# Side-chain replacements in a minibinder against 1,4-dihydroxy-2-naphthoyl-CoA hydrolase

The target, a 1,4-dihydroxy-2-naphthoyl-CoA hydrolase from the PVC group: MRRQQHYFQQYPGDPAPITVTIQRRLRFSEVDALGIAWHGRYLQFFEDAHTELMHKTGLTYDHYFKHDVAAPIVQAHVDYFAPLLLDEQFAVKATFFWCEGARLNVEYSVTKPNGELAATGFTVQMFYDIKTRKPCLLIPDIFQECLEQWKKGAFYD

The starting 63-residue minibinder: MFHFRFPDARLVNVEESPDGREVTYVYRYDDGDNVVYIYVYFRRDDDGRLWPVRIDIYVRPKR

The site combined the target's strand from Val74 to Tyr80 with a helical surface carrying His39, Leu43, Glu47 and His50. The binder paired its fourth strand with that target strand through backbone hydrogen bonds, and laid Phe2, Phe4 and Phe6 from its N-terminal loop alongside.

Every structure and binding effect here was computed, not measured. Each mutant was compared with its parent, the best design up to that point.

## F2S + R49L + P52L

This mutant was predicted to be very harmful to binding. The binder's Phe2 had covered the target's Phe46, Ile73 and Tyr108, while Arg49 met the target's Leu34 and Pro52 met its His39 and Tyr80. The mutant could not be placed reliably, so the blame could not be divided.

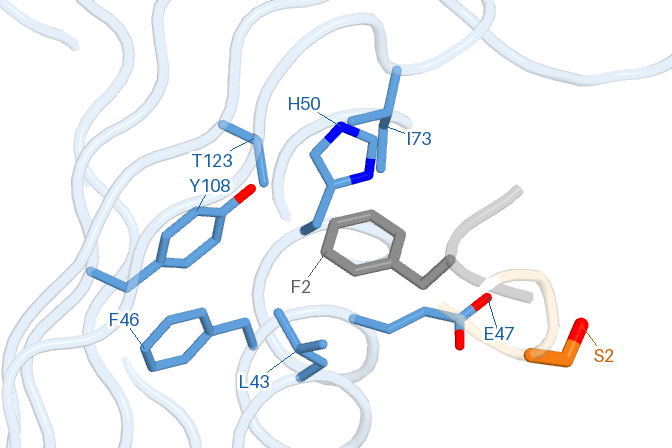
F2S overlaid on the parent's pose near target Phe46, Ile73 and Tyr108, with old side chains gray, new ones orange and target residues blue. Each close-up shows one of several predicted models, with close polar atoms joined by dashes; only those that persist from model to model count as bonds in the text.

## F6Y + V40L + I55R

The prediction for these replacements was also very harmful. The binder's Phe6 had rested on the target's Trp38 and Leu43, Val40 had grazed its His39, and Ile55 had sat against His39 and Tyr80. Burying a charged arginine there would plausibly be costly, but no dependable pose emerged to support that idea.

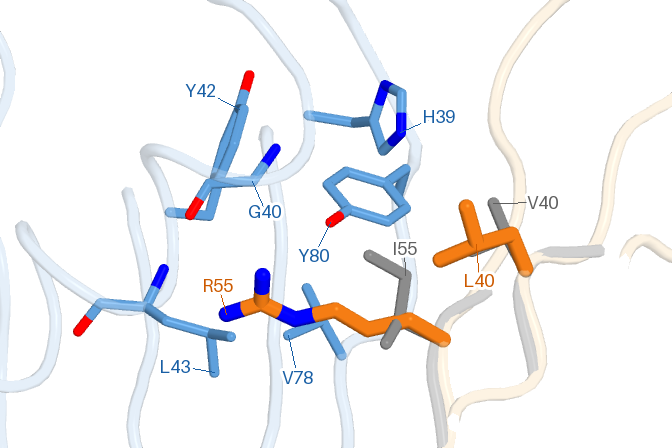
I55R and V40L overlaid on the parent's pose, with target His39, Leu43, Val78 and Tyr80.

## M1L + F2N + I55M

Together these were predicted to be helpful, and the mutant became the parent. The binder's Met55 kept the backbone bond to the target's Val78 and nestled against Leu43, Val78 and Tyr80, perhaps because methionine is flexible as well as hydrophobic.

The pose shifted too. Binder positions 1 and 2 lost their steady contacts, while Phe4 moved onto the target's Phe46, Glu47 and His50, ground that Phe2 had held. No single replacement could claim the gain.

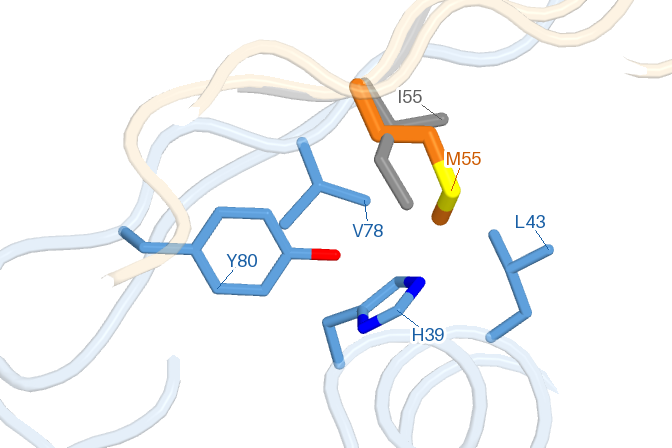
I55M among target His39, Leu43, Val78 and Tyr80.

## R54Q + I57Y

This pair was predicted to be harmless but no improvement, so the parent stayed. The binder's Gln54 still lay on the target's His77 and added a hydrogen bond to Asp79. Tyr57 reproduced isoleucine's contacts with the target's Leu43 and Ala76, suggesting room for a larger side chain.

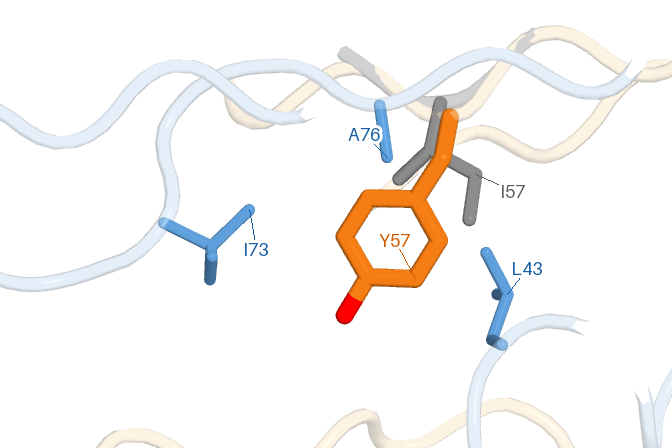
I57Y beside target Leu43, Ile73 and Ala76.

## F4I + V53T + I57V

These replacements came out harmless in the prediction and were not kept. The binder's Ile4 retained only the target's Ile73 from phenylalanine's broad patch, though Phe6 gained the target's Trp38 and Gly40, possibly compensating. Thr53 and Val57 preserved the backbone bonds to the target's Tyr80 and Ala76.

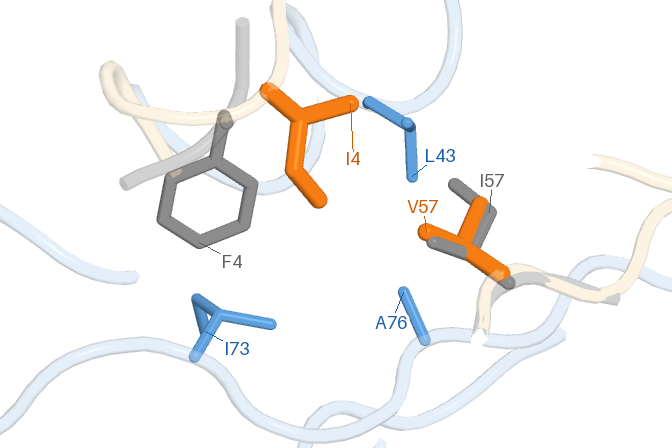
F4I and I57V near target Leu43, Ile73 and Ala76, with the parent overlaid on the new pose.

## H3F + I57L

Again the computed effect was harmless, and the parent stood. The binder's Phe3 leaned on the target's Ile73 as histidine had. Leu57 let go of the target's Leu43 but held Ala76, so that extra side-chain contact appeared dispensable.

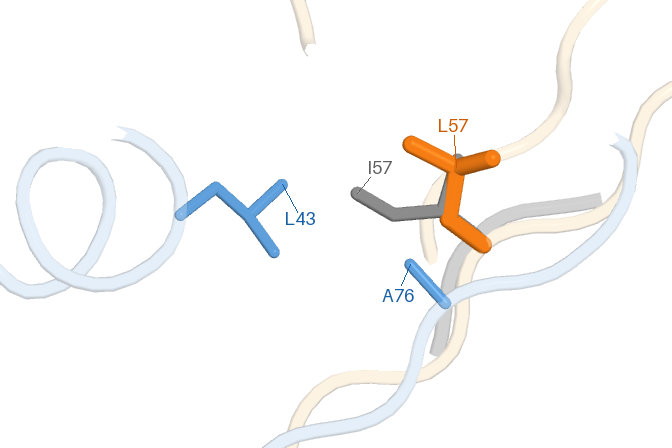
I57L with target Leu43 and Ala76.

## F4Q + P52N + V53I

This combination was predicted to be very harmful. Where the binder's Phe4 had covered the target's Leu43, Phe46 and Ile73, Gln4 merely brushed Glu47. A polar amide probably suited that greasy patch poorly. Asn52 gained a hydrogen bond to the target's His39 and Ile53 kept its backbone pairing, but the binder's Val40 and Phe42 came off His39, and Met55 came off the target's Tyr80.

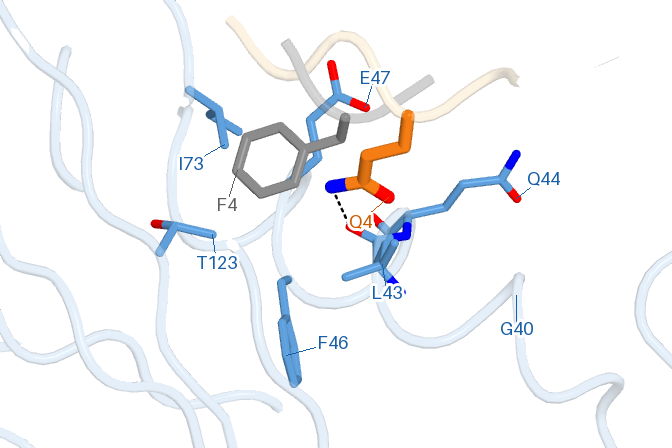
F4Q with target Leu43, Phe46, Glu47 and Ile73.

## F4P + V12I + V53T

The prediction here was harmful. The pose shifted, and the binder's Pro4 met the target's Trp38 instead of the patch around Ile73. Position 12 made no steady target contact, and Thr53 paired as valine had. Proline, which restricts the backbone and has little reach, was the likeliest cause.

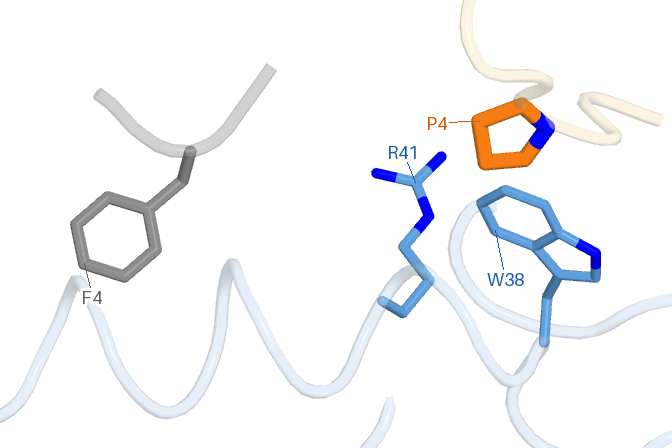
F4P near target Trp38 and Arg41, with the parent overlaid on the new pose.

## N34F + V53T + I57V

This mutant was predicted to be helpful and became the parent. The binder's Phe34 had no steady target contact, Thr53 kept its bond to the target's Tyr80, and Val57 held Ala76 while losing Leu43. Those contacts did not explain the gain. All three new residues favor strands, so a steadier binder sheet was one possibility.

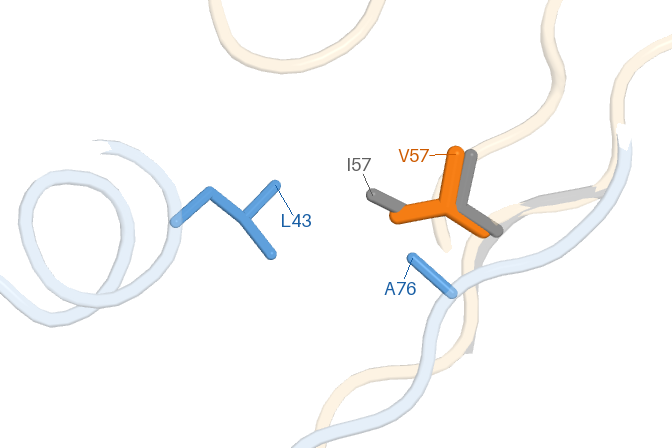
I57V next to target Leu43 and Ala76.

## R5D + Y27Q

These were predicted to be harmless, and neither was carried forward. The binder's Arg5 had formed a salt bridge with the target's Glu47 but also sat near its like-charged Arg41. Asp5 gave up both, and the effects may have cancelled. Binder position 27 stayed out of steady contact.

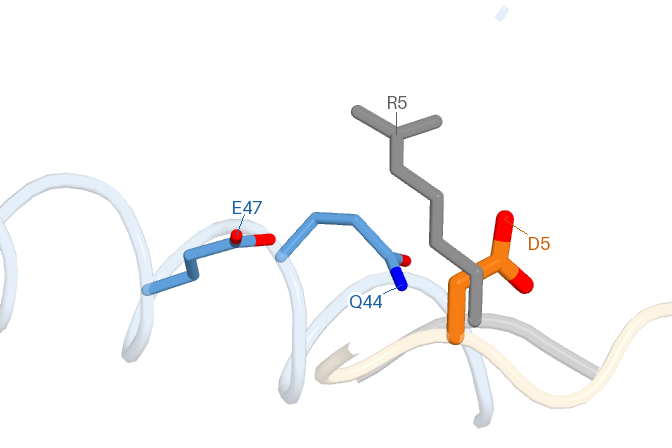
R5D with target Gln44 and Glu47.

## L1I + D56G

This pair was harmful by prediction. The binder's Leu1 had only skimmed the target, so Ile1 had little to lose. Gly56, however, removed aspartate's hydrogen bond to the target's His77, and glycine also tends to loosen strands. The binder's Trp51 slipped off the target's Pro83 as well.

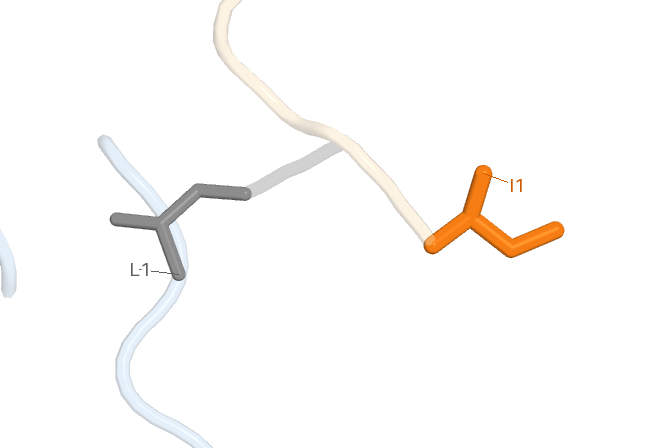
L1I with the parent overlaid on the new pose and no target residue near enough to draw.

## L1A + H3D + F4Y

The parent was retained after these replacements were predicted to be harmless. The binder's Ala1 and Asp3 surrendered only faint contacts. Tyr4 covered less than phenylalanine had but still reached the target's Glu47, Ile73 and Thr123, so its ring apparently supplied enough nonpolar surface.

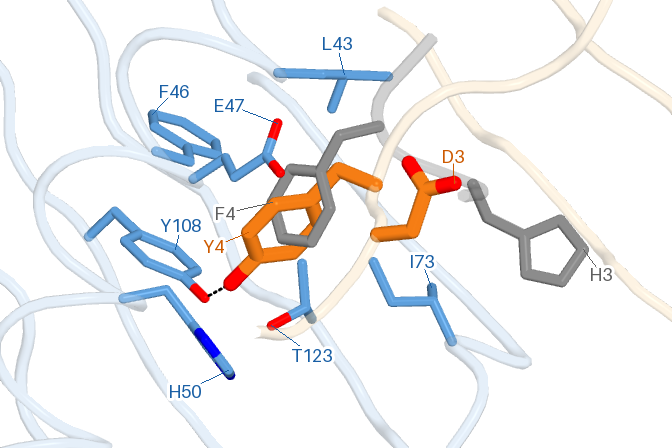
F4Y and H3D near target Glu47, Ile73 and Thr123.

## F4H + V57L

Here the modelled effect was harmful. The binder's His4 held none of phenylalanine's contacts steadily, whereas Leu57 matched valine at the target's Ala76. Leucine had been tolerated there before, which pointed to position 4. Histidine offered a ring, but probably too polar a ring.

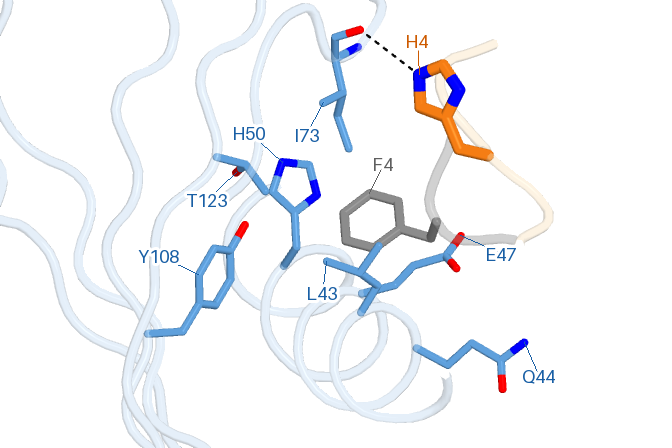
F4H with target Leu43, Glu47, His50 and Ile73.

## V40S + T53W

Predicted to be harmless, this mutant left the parent in place. The binder's Ser40 stayed on the target's His39 and added a hydrogen bond. Trp53 made the same backbone bond to the target's Tyr80 as threonine had, suggesting that the side chain there mattered little to the interface.

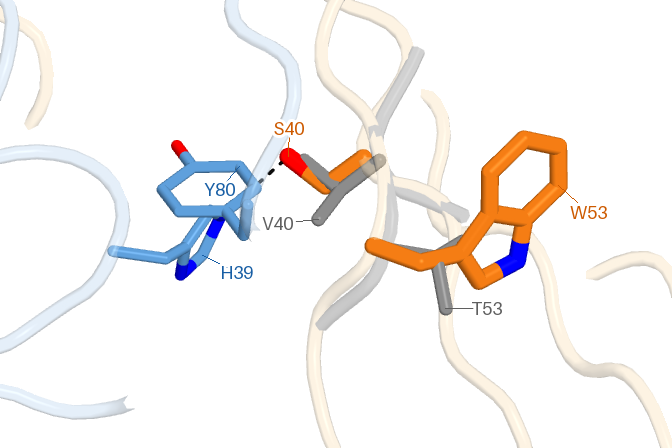
T53W and V40S with target His39 and Tyr80.

## F6M + F34Y + D56R

These three were predicted to be very harmful. The binder's Met6 lost phenylalanine's hold on the target's Leu43, and Tyr34 only grazed its Tyr128. Arg56 lay against the target's His77 without aspartate's hydrogen bond. That bond had now vanished in two harmful mutants, though never as the only change.

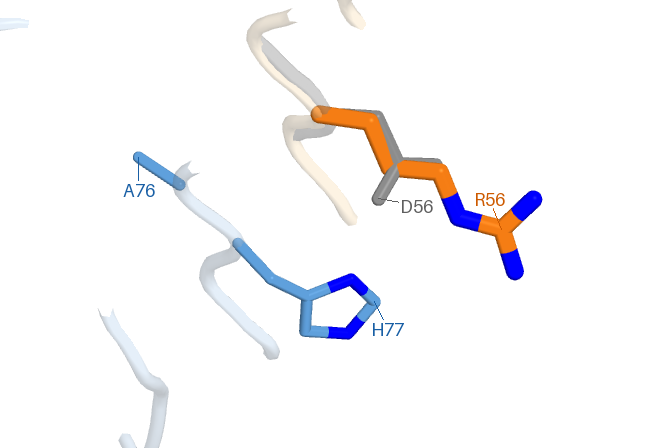
D56R beside target Ala76 and His77.

## T53M + R54N + M55W

The computed outcome was very harmful, and no trustworthy pose was found. Binder positions 53 and 54 had tolerated other replacements, so suspicion fell on Trp55. A rigid indole may not have fitted where methionine lay among the target's Leu43, Val78 and Tyr80.

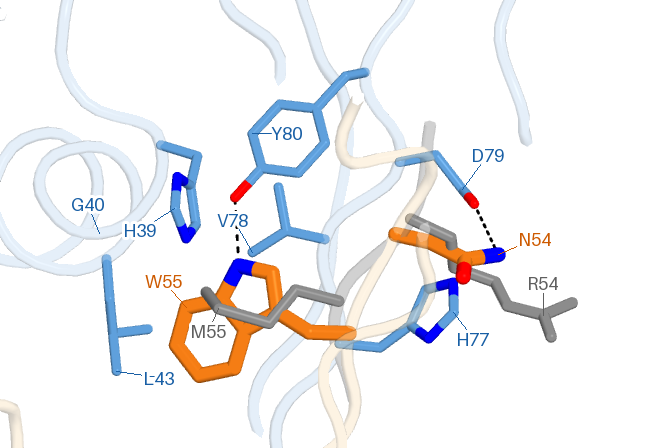
M55W and R54N with target Leu43, His77, Val78 and Tyr80.

## P7K + V40T

This pair was predicted to be helpful, giving a new parent. The binder's Lys7, like proline, had no steady target contact, and Thr40 touched the target's His39 more lightly than valine had.

The larger change was in the N-terminal loop. The binder's Leu1 reached the target's Glu47, and Asn2 settled on Pro72 and hydrogen-bonded to the Ile73 backbone, while Phe4 withdrew from the target's Phe46, Glu47 and His50. Removing proline may have freed the loop, although P7K was not tested alone.

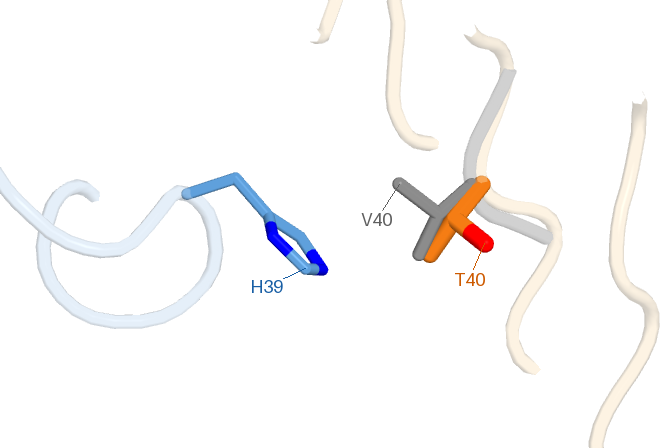
V40T beside target His39.

## F4V + F42W + R54Q

These replacements were predicted to be harmless and were not adopted. The binder's Val4 kept the target's Leu43 but lost Ile73, and Trp42 rested on His39 as phenylalanine had. Gln54 again hydrogen-bonded to the target's Asp79 without evident benefit.

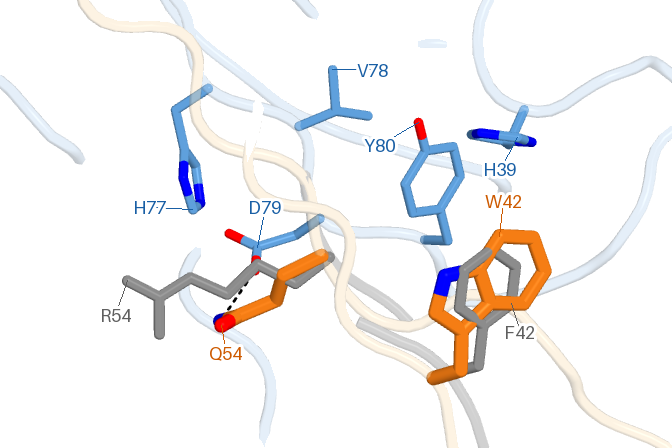
R54Q and F42W with target His39, His77 and Asp79.

## The best design

The P7K + V40T mutant was the best overall, predicted to bind far better than the start through a confidently modelled interface. It carried M1L + F2N + P7K + N34F + V40T + V53T + I55M + I57V.

Its sequence: LNHFRFKDARLVNVEESPDGREVTYVYRYDDGDFVVYIYTYFRRDDDGRLWPTRMDVYVRPKR

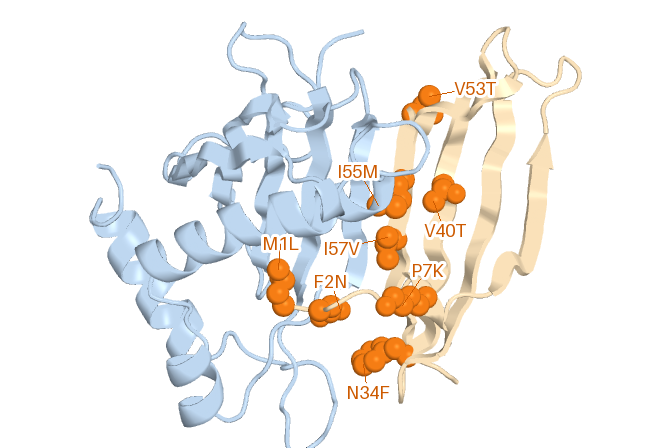
The final complex, with the target pale blue, the binder pale orange and side chains differing from the start as orange spheres.

## What the target wanted

The predictions favored a binder strand paired with the target's Val74, Ala76, Val78 and Tyr80. Along it, binder positions 53 and 57 accepted varied side chains. Methionine suited position 55, whereas arginine and tryptophan appeared only in very harmful mutants. Aspartate at 56, bonded to the target's His77, and proline at 52, against His39 and Tyr80, seemed worth preserving.

Beside the strand, the predictions favored hydrophobic cover for the target's Leu43 and Ile73. Binder position 4 tolerated phenylalanine, tyrosine, isoleucine or valine, and position 6 fared best as phenylalanine. In the final model, the binder's Leu1 and Asn2 also gripped the region around the target's Ile73.

Since replacements always came in groups, the cautions remained inferences. The predictions argued against glutamine, histidine or proline at binder position 4, charge or great bulk at 55, and glycine or arginine at 56.